Mutating an antibody Fv against an HNH endonuclease

The target is an HNH endonuclease from Pseudomonadota, possibly a single domain of it: MSDPLASQPCPLCGRPLGTVNIDRHHLIPKTFKGKEQFPIHKICHRKIHSAFTERELLNTYHTWEALRAHEDIRAFIAWVARKPPDFYTRTYTANSKKARR

Starting Fv (each chain numbered sequentially; H: marks heavy, L: light, and target residues have no prefix): VH: EVQLVESGGGVVQPGRSLRLSCAASGFIFGIFQMHWVRQAPGKGLEWVAVIWTDGITKYYADSVKGRFTISRDNSKSTLYLQMNNLRAEDTAVYYCARLDFYVDPETGSISYSLAYWGQGTLVTVSS VL: QSVLTQPPSVSAAPGQKVTISCSGSSSKMGNLSISWYQQLPGTAPKLLIYDNSKRPSGIPDRFSGSKSGTSATLGITGLQTGDEADYYCGTTDAFGNTVVFGGGTKLTVL

In silico complex, binder last:
């Protein structure tokens, strides 16, 4: 089986995308008419939306570079770095978004 | 397979302009920072410019700032370098390169390197 | 832009070992990772070592890298005539925005 997507790196964490637990992310939120989507690990996609509001994504974290520069995202990337490409769990949640409520 | 192919080099007179292209294939172009690096004949490597994935954030070496413009079209998987007011010291082979990042699973640190390079295109600025 | 300093040339016989040094200011090398690039005659540079000591797929383990403080070393064992090339060290800043190269080292295999 040669899935050309599976060997492509995840834009957030850099691990290969793999074959399951893949979402798509709008850098500019769809609520603000963002159209371009990127394949991304489901766990990475959930981390982005748990860490940032849609307004924060629009105003500040609308690039892969800005996302990876954030300290909570860097900690998450370090944690997931040794996980297999198709890894998924629901238990990792960033506290910074909850604190901003 | 990752491929980067530069084009648009040639011989031009000082003060003229030239536009370089780099066609990318084999990867999702829009998720990588892209760089231009040049090498004058018989000399070492000199970093020229970077463009972020958004196509907006850009940085330049001092030697080209104000004269060169890096740009990208993610829908065409193409990187560009517009070179204006060319000088003899701009004579070089120009390479496009893809910046990769690596996360060390032991330490969690992120590092960067120019992991893939094109074959280069020669620009000669001569009267 | 601080220049990373490399010896201009090194030489050794086939089968021998050689090391190539790279040094720079603490701002260019202190907390930043070093990469090494090989440029065979008439070709584009190729990534040889990243993150101080890691090898990309396809690079044999006779190429090694290390870093201590503001100094880094590329090691090549079992030298082959095909290893004759220019070798560059390089760093990026913490976000990948700028790249600095050493002046390069010409390896001659005698």
């Amino acid at each position: 089986m040669s899935d050309p997507l599976a060997s492509q790196p995840c834009p957030l964490c850099g691990r290969p995308l793999g074959t399951v637990n893949i979402d798509r992310h709008h850098l500019i939120p769809k609520t603000f008419k963002g159209k371009e989507q990127f394949p991304i690990h489901k766990i990475c996609h959930r981390k982005i939306h748990s860490a940032f509001t849609e307004r924060e994504l629009l105003n500040t974290y609308h690039t892969w570079e800005a996302l990876r520069a954030h300290e909570d995202i860097r900690a998450f990337i370090a944690w997931v770095a040794r996980k297999p490409p198709d890894f998924y769990t629901r238990t990792y949640t960033a506290n910074s978004k909850k604190a901003r409520r | 397979e990752v491929q980067l192919v530069e084009s648009g080099g040639g011989v031009v007179q000082p003060g003229r302009s030239l536009r370089l292209s780099c066609a990318a294939s084999g990867f999702i172009f829009g998720i990588f920072q892209m760089h231009w690096v040049r090498q004058a004949p018989g000399k070492g490597l000199e970093w020229v410019a970077v463009i972020w994935t958004d196509g907006i954030t850009k940085y330049y070496a001092d030697s080209v700032k104000g004269r060169f413009t890096i740009s990208r079209d993610n829908s065409k998987s193409t990187l560009y370098l517009q070179m204006n007011n060319l000088r003899a010291e701009d004579t070089a082979v120009y390479y496009c390169a893809r910046l990769d990042f690596y996360v060390d699973p032991e330490t969690g640190s992120i590092s960067y390197s120019l992991a893939y390079w094109g074959q280069g295109t020669l620009v000669t600025v001569s009267s | 832009q601080s220049v990373l300093t490399q010896p201009p040339s090194v030489s050794a016989a086939p089968g021998q070992k050689v090391t190539i040094s790279c040094s720079g200011s603490s701002s260019k090398m202190g907390n930043l990772s070093i990469s090494w690039y090989q440029q065979l005659p008439g070709t584009a540079p190729k990534l040889l070592i990243y993150d101080n000591s890691k090898r990309p797929s396809g690079i044999p383990d006779r190429f090694s890298g290390s870093k201590s403080g503001t100094s880094a070393t590329l090691g090549i064992t079992g030298l082959q005539t095909g290893d004759e090339a220019d070798y560059y060290c390089g760093t990026t800043d913490a976000f990948g925005n700028t790249v600095v190269f050493g002046g390069g080292t010409k390896l001659t295999v005698l």

All structures and effects described here come from computational prediction, not measurement.

1. What does H:Val103Met/Pro105Tyr do to the starting design? It is predicted to impair binding severely. In the parent sequence, these CDR-H3 residues rest on the target, valine against Ile77 and Ala81, proline against Ala81 and Arg82. The mutant cannot be placed reliably, perhaps because this helical surface lacks room for larger side chains. Both mutations are dropped.

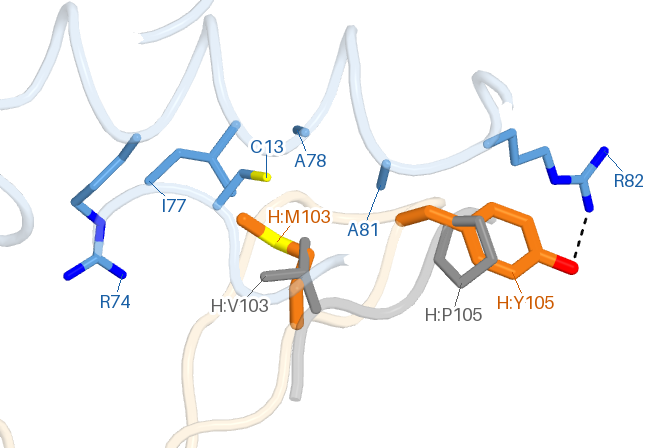
H:Val103Met/Pro105Tyr near target Ile77, Ala81 and Arg82, with old side chains gray, new ones orange and target residues blue. Throughout, dashed lines are the polar contacts of just the one model drawn; the text goes by what most predictions agree on, which may be fewer bonds.

2. How does H:Thr53Ser/Asp54Glu fare in CDR-H2? Computed binding goes up. Serine preserves threonine's hydrogen bonds to Glu65 but gives up its packing against Trp64 and Glu65. Glutamate lies against Thr63 as aspartate did, and brings its negative charge close to Glu65. These contacts do not explain the gain. This design becomes the parent sequence.

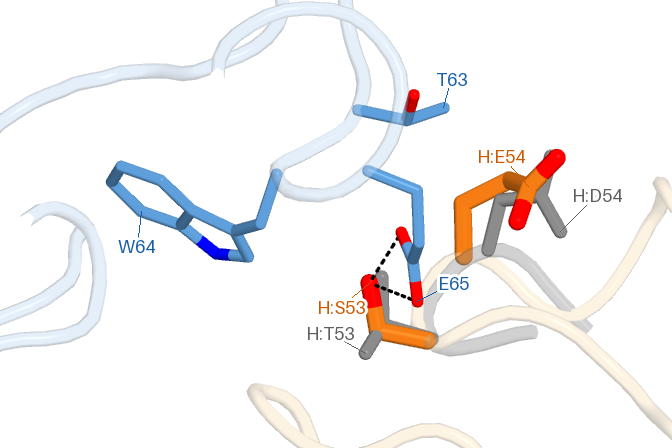
H:Thr53Ser/Asp54Glu with target Thr63, Trp64 and Glu65.

3. Does H:Ser111Thr matter? It is predicted to be neutral. Neither side chain makes lasting contact with the target, so the added methyl group probably has nothing to act on. Serine stays.

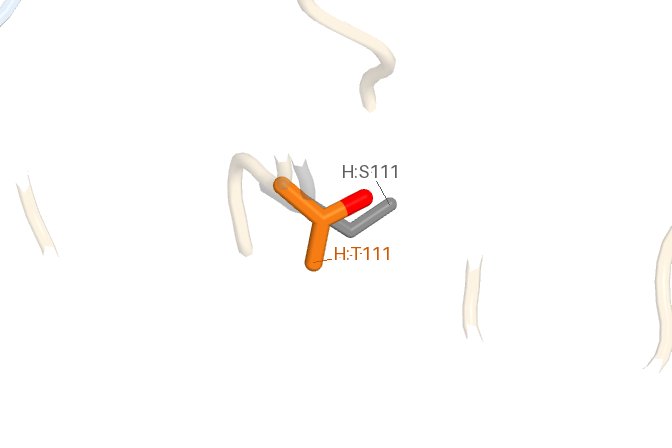
H:Ser111Thr, with no target residue near enough to draw.

4. What follows from H:Ile31Asp/Trp52Lys? Computed binding drops sharply, and no dependable complex emerges. H:Ile31, in CDR-H1, had nestled against Pro11, Phe38 and Trp64, while H:Trp52 covered Thr63 and Glu65. A carboxylate likely suits that nonpolar patch poorly, although its effect cannot be separated from lysine's. The parent sequence stands.

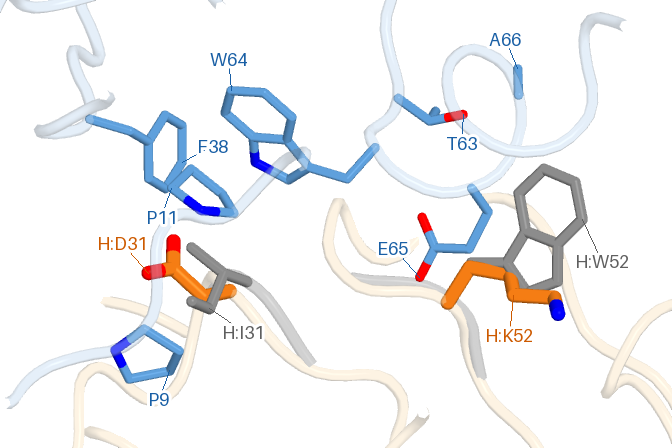
H:Ile31Asp/Trp52Lys overlaid on the parent pose, with target Pro11, Phe38, Thr63, Trp64 and Glu65.

5. What is the effect of H:Phe32Ser/Pro105Gly? The pair is predicted to be deleterious. Serine loses the ring's contact with Pro9, and glycine trades proline's packing on Ala81 and Arg82 for a backbone hydrogen bond to Arg82. H:Gln33 also leaves Glu65. Lost nonpolar contact and a more flexible CDR-H3 may both contribute. Neither mutation is kept.

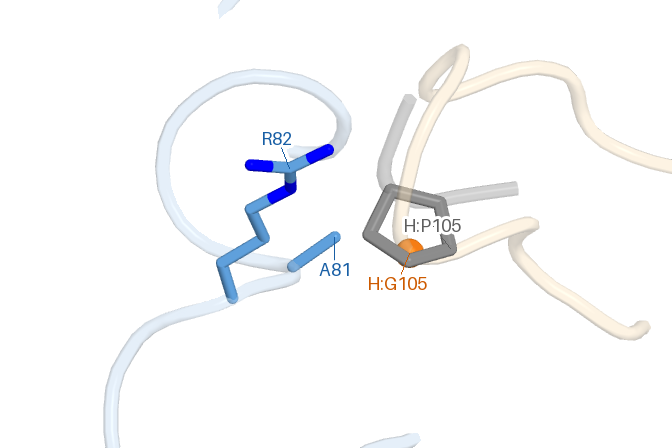
H:Pro105Gly beside target Ala81 and Arg82.

6. And H:Gly30Arg/Phe32Ala? Computed binding stays about level. Where glycine only grazed Phe38 and Trp64, arginine forms a salt bridge with Glu36, while alanine gives up Pro9. Elsewhere, H:Trp52 gains Ala66 and H:Ile110 gains Ile77, but H:Ile28 loses Pro39 and H:Ile31 loses Pro11. Gains and losses may cancel. The parent sequence is retained.

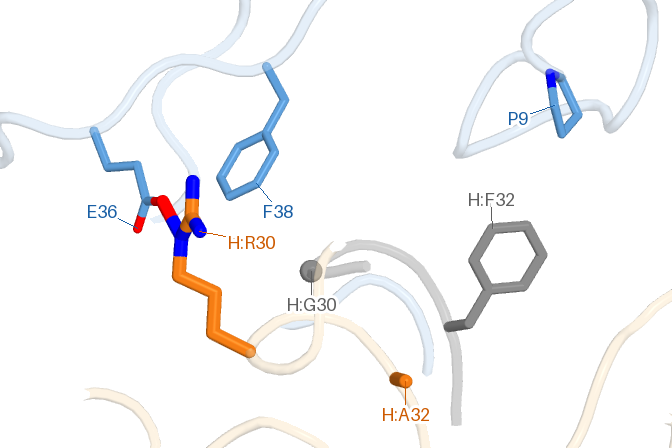
H:Gly30Arg/Phe32Ala with target Pro9, Glu36 and Phe38.

7. What happens with H:Gly108Asp/L:Ala94Ser? Binding is predicted to be strongly impaired, with no trustworthy pose. The original residues only skim the target, glycine at Ala78 and the CDR-L3 alanine at Arg74. Aspartate might force a charge against the helix or strain the loop, but such light contacts leave the cause open. Both are discarded.

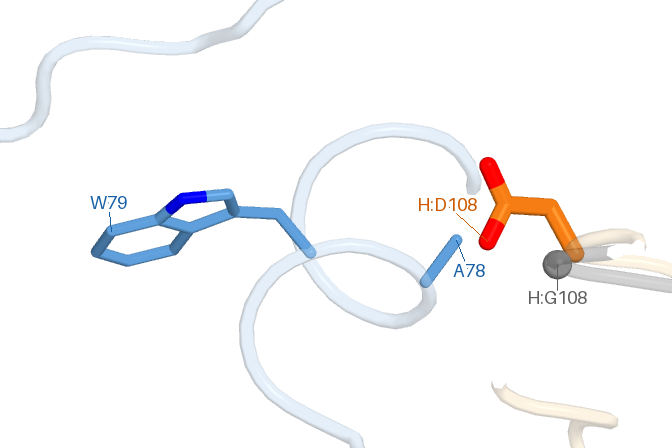
H:Gly108Asp superimposed on the parent pose, near target Ala78 and Trp79.

8. How does the complex respond to H:Ile31Asn/Phe101Tyr? Computed binding falls steeply, and the arrangement of the partners becomes uncertain. Asparagine puts an amide where isoleucine met Pro11, Phe38 and Trp64, and tyrosine adds a hydroxyl to the ring that lay on Cys13, Gly14 and Arg68. Either polar group could be costly to bury. The design is set aside.

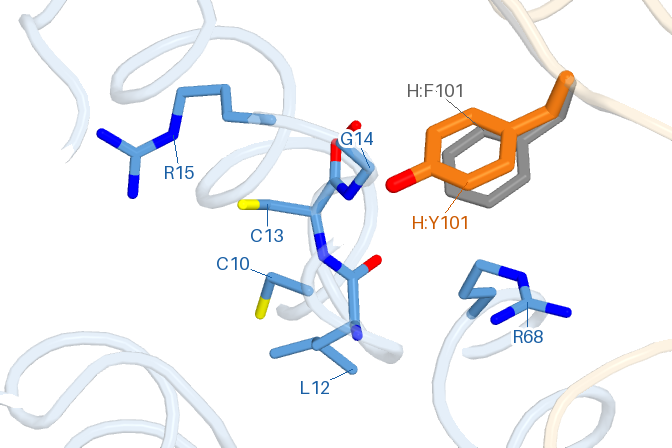
H:Phe101Tyr overlaid on the parent pose, among target Leu12, Cys13, Gly14 and Arg68.

9. What does H:Gly108Ala do alone? It is predicted to improve binding. Glycine merely brushed Ala78, whereas alanine packs against Arg74. H:Val103 moves from Ala81 to Ala78, H:Phe101 loses Gly14, and L:Phe95 loses Ala69. A methyl group plausibly fills a small gap and steadies the loop, without the charge or bulk of aspartate. The mutation joins the parent sequence.

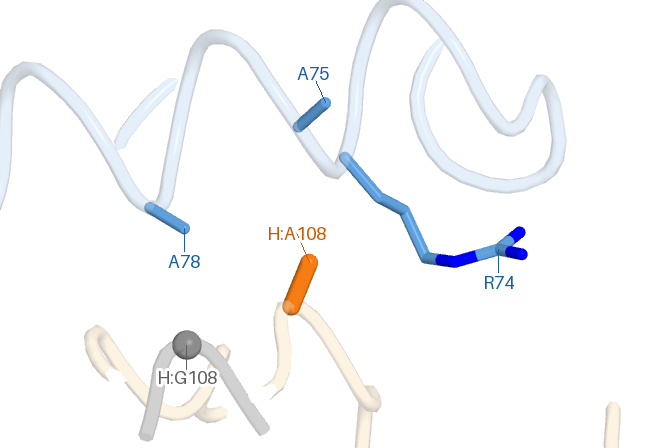
H:Gly108Ala with target Arg74, Ala75 and Ala78.

10. What comes of H:Trp52Leu/Phe101Trp? The combination is predicted to be beneficial. Leucine keeps contact with Glu65 but releases Thr63. Where phenylalanine touched Cys13 and Arg68, tryptophan spans Pro11, Gly14 and Arg68 and hydrogen-bonds to the Leu12 backbone. Arg68 also gains a backbone hydrogen bond with H:Ile31 and packing from H:Ile110. The indole seems well suited here, offering both a broad face and an NH donor, though its share is not isolated. Both mutations are carried forward.

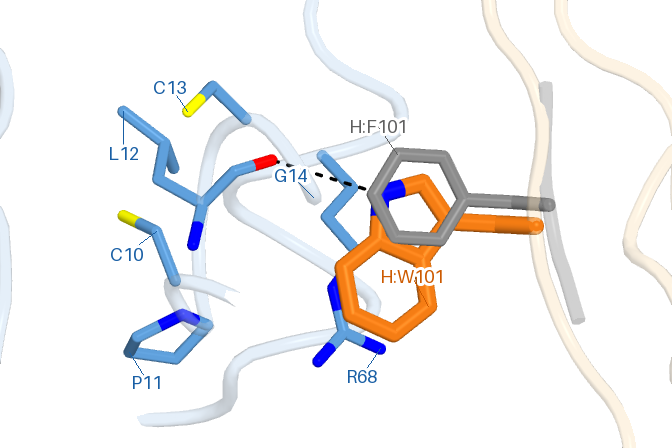
H:Phe101Trp with target Pro11, Leu12, Cys13, Gly14 and Arg68.

11. Does H:Leu52Tyr change anything? The predicted effect is negligible. Tyrosine leans on Glu65 just as leucine does, suggesting that this position accepts either aliphatic or aromatic bulk. Leucine remains.

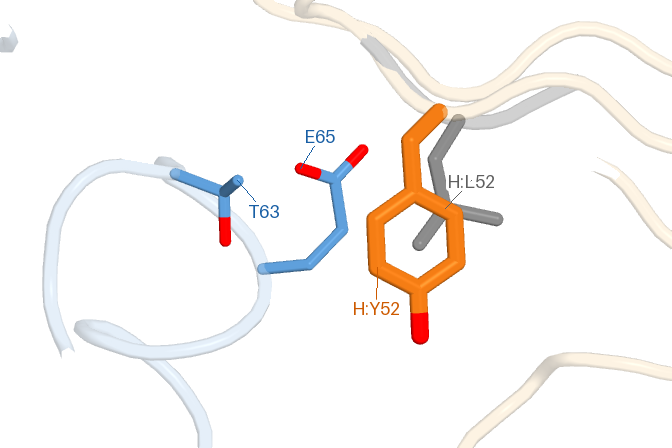
H:Leu52Tyr next to target Thr63 and Glu65.

12. Where does H:Ser53Leu/Pro105Thr lead? Computed binding goes far down. The pose shifts: leucine lands on Arg24, without serine's hydrogen bonds to Glu65, and threonine leaves proline's site on Ala81 and Arg82 to graze Arg68. CDR-H1 loses contacts with Gln8, Pro39 and Arg68. Leucine has no hydroxyl to offer Glu65, which may help unseat the Fv, as may losing proline. The parent sequence is unchanged.

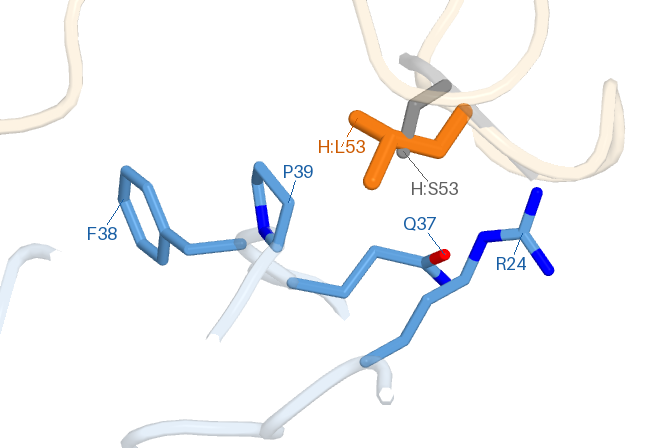
H:Ser53Leu with the parent laid onto the new pose, near target Arg24, Gln37, Phe38 and Pro39.

13. What about H:Ser53Arg/Trp101Asp? It is predicted to be highly deleterious, and no reliable placement is found. Arginine could in principle pair with Glu65, but may be too long for serine's spot. Aspartate can neither cover Pro11, Gly14 and Arg68 as the indole did nor donate its hydrogen bond to Leu12. Neither mutation is adopted.

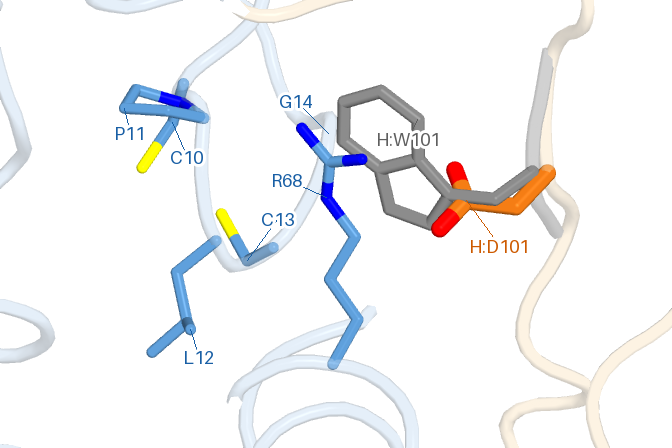
H:Trp101Asp superimposed on the parent pose, with target Pro11, Leu12, Gly14 and Arg68.

14. How does H:Ile110Met compare? Computed binding hardly moves. Methionine packs against Arg68 and Arg74 as isoleucine does, although H:Ala108 loses its packing on Arg74. Either hydrophobic side chain can apparently lie along the arginines' aliphatic stems. Isoleucine is kept.

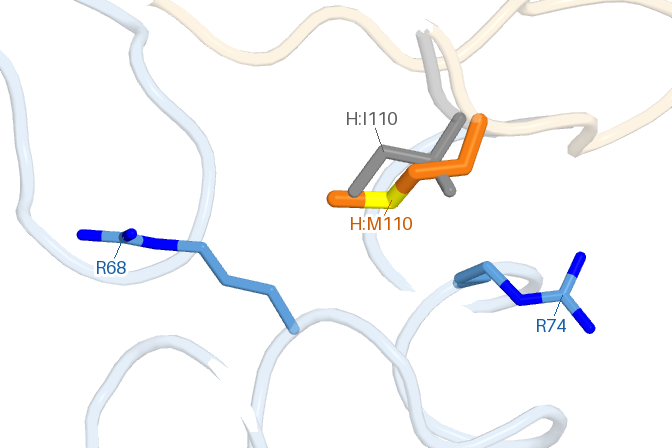
H:Ile110Met with target Arg68 and Arg74.

15. What results from H:Ile31Leu/Val103Ala? The pair is predicted to impair binding greatly. Leucine holds Pro11 and Phe38 but loses Trp64 and the backbone hydrogen bond to Arg68. Valine packed on Arg74, Ile77 and Ala78, while alanine scarcely reaches Ile77. Contacts with Gln8 and Pro39 also go, and new hydrogen bonds from H:Gln33 to Glu65 and H:Asn74 to Glu36 do not appear to compensate. Shape, as well as hydrophobicity, probably matters. The parent sequence stays.

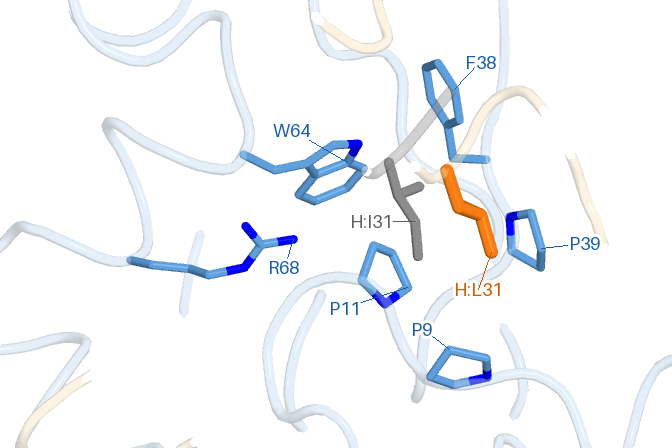
H:Ile31Leu amid target Pro11, Phe38, Trp64 and Arg68.

16. How does H:Ile28Ser/Trp101Phe perform? Computed binding declines steeply, and the Fv is repositioned. Serine retains only a glancing contact with Gln8, losing isoleucine's backbone hydrogen bond there and its packing on Gln8 and Pro39. Phenylalanine covers Pro11 through Gly14 and Arg68 but cannot hydrogen-bond to Leu12. H:Ile31 slips off Pro11 and Trp64, while CDR-H2 gains contacts with Thr63 and Trp64. Earlier parents accommodated phenylalanine, so a loosened CDR-H1 may be part of the cause. Both mutations are left behind.

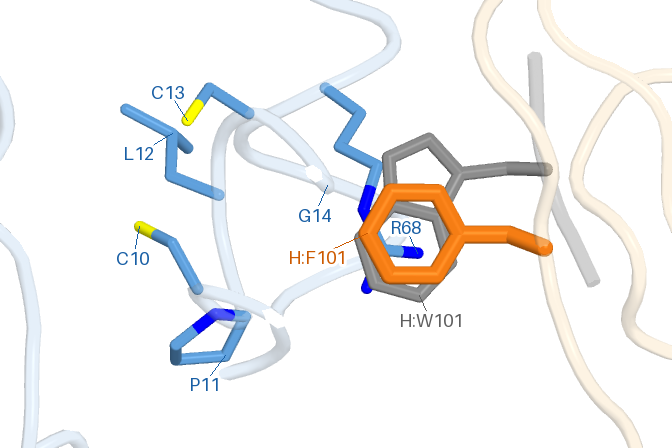
H:Trp101Phe beside target Pro11, Leu12, Cys13, Gly14 and Arg68.

17. What does H:Ser109Arg contribute? It is predicted to be neutral. Both residues make only marginal contact with Arg74, so the new positive charge probably points toward solvent. Serine is retained.

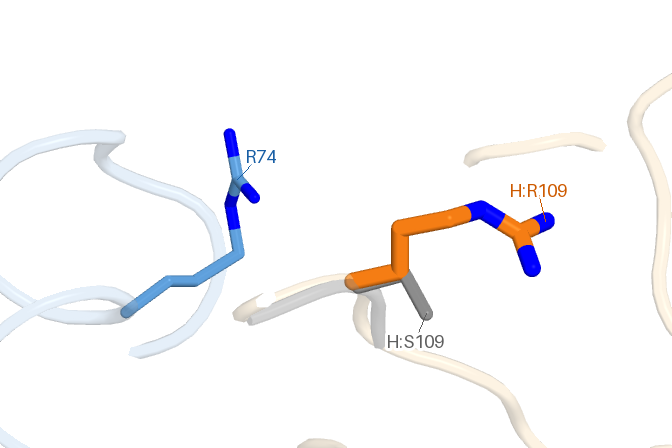
H:Ser109Arg near target Arg74.

The best sequence overall is design 10, which carries H:Trp52Leu/Thr53Ser/Asp54Glu/Phe101Trp/Gly108Ala. Its interface is modelled with confidence, and it is predicted to bind far better than the starting Fv.

Final sequence: VH: EVQLVESGGGVVQPGRSLRLSCAASGFIFGIFQMHWVRQAPGKGLEWVAVILSEGITKYYADSVKGRFTISRDNSKSTLYLQMNNLRAEDTAVYYCARLDWYVDPETASISYSLAYWGQGTLVTVSS VL: QSVLTQPPSVSAAPGQKVTISCSGSSSKMGNLSISWYQQLPGTAPKLLIYDNSKRPSGIPDRFSGSKSGTSATLGITGLQTGDEADYYCGTTDAFGNTVVFGGGTKLTVL

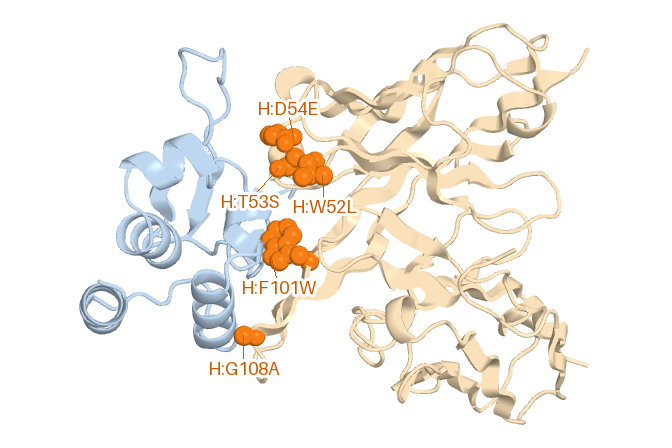
The final complex, with the target pale blue, the Fv pale orange and side chains that differ from the start as orange spheres.

What does this target want from a binder? The predictions favor an interface carried by the heavy chain. In CDR-H1, they favor branched hydrophobic residues: H:Ile28 against Gln8 and Pro39, and H:Ile31 against Pro11, Phe38 and Trp64. In CDR-H2, they favor a small hydroxyl residue at H:53 to hydrogen-bond with Glu65, flanked by leucine or tyrosine at H:52 and glutamate at H:54.

In CDR-H3, the preferred arrangement has H:Trp101 covering the target's Pro11–Gly14 loop and bonding to its backbone. Compact H:Val103, H:Pro105 and H:Ala108 fit along the stretch from Arg74 to Arg82, where H:Glu106 forms a salt bridge with Arg82. Isoleucine or methionine at H:110 suits Arg68 and Arg74, while H:109 and H:111 tolerate the substitutions tried.

The predictions disfavor polar residues at H:28 and H:31, bulk at H:53, aspartate at H:101 or H:108, and replacing H:Val103 or H:Pro105. These cautions all come from paired mutations, so each is less certain for the individual position than for the pair.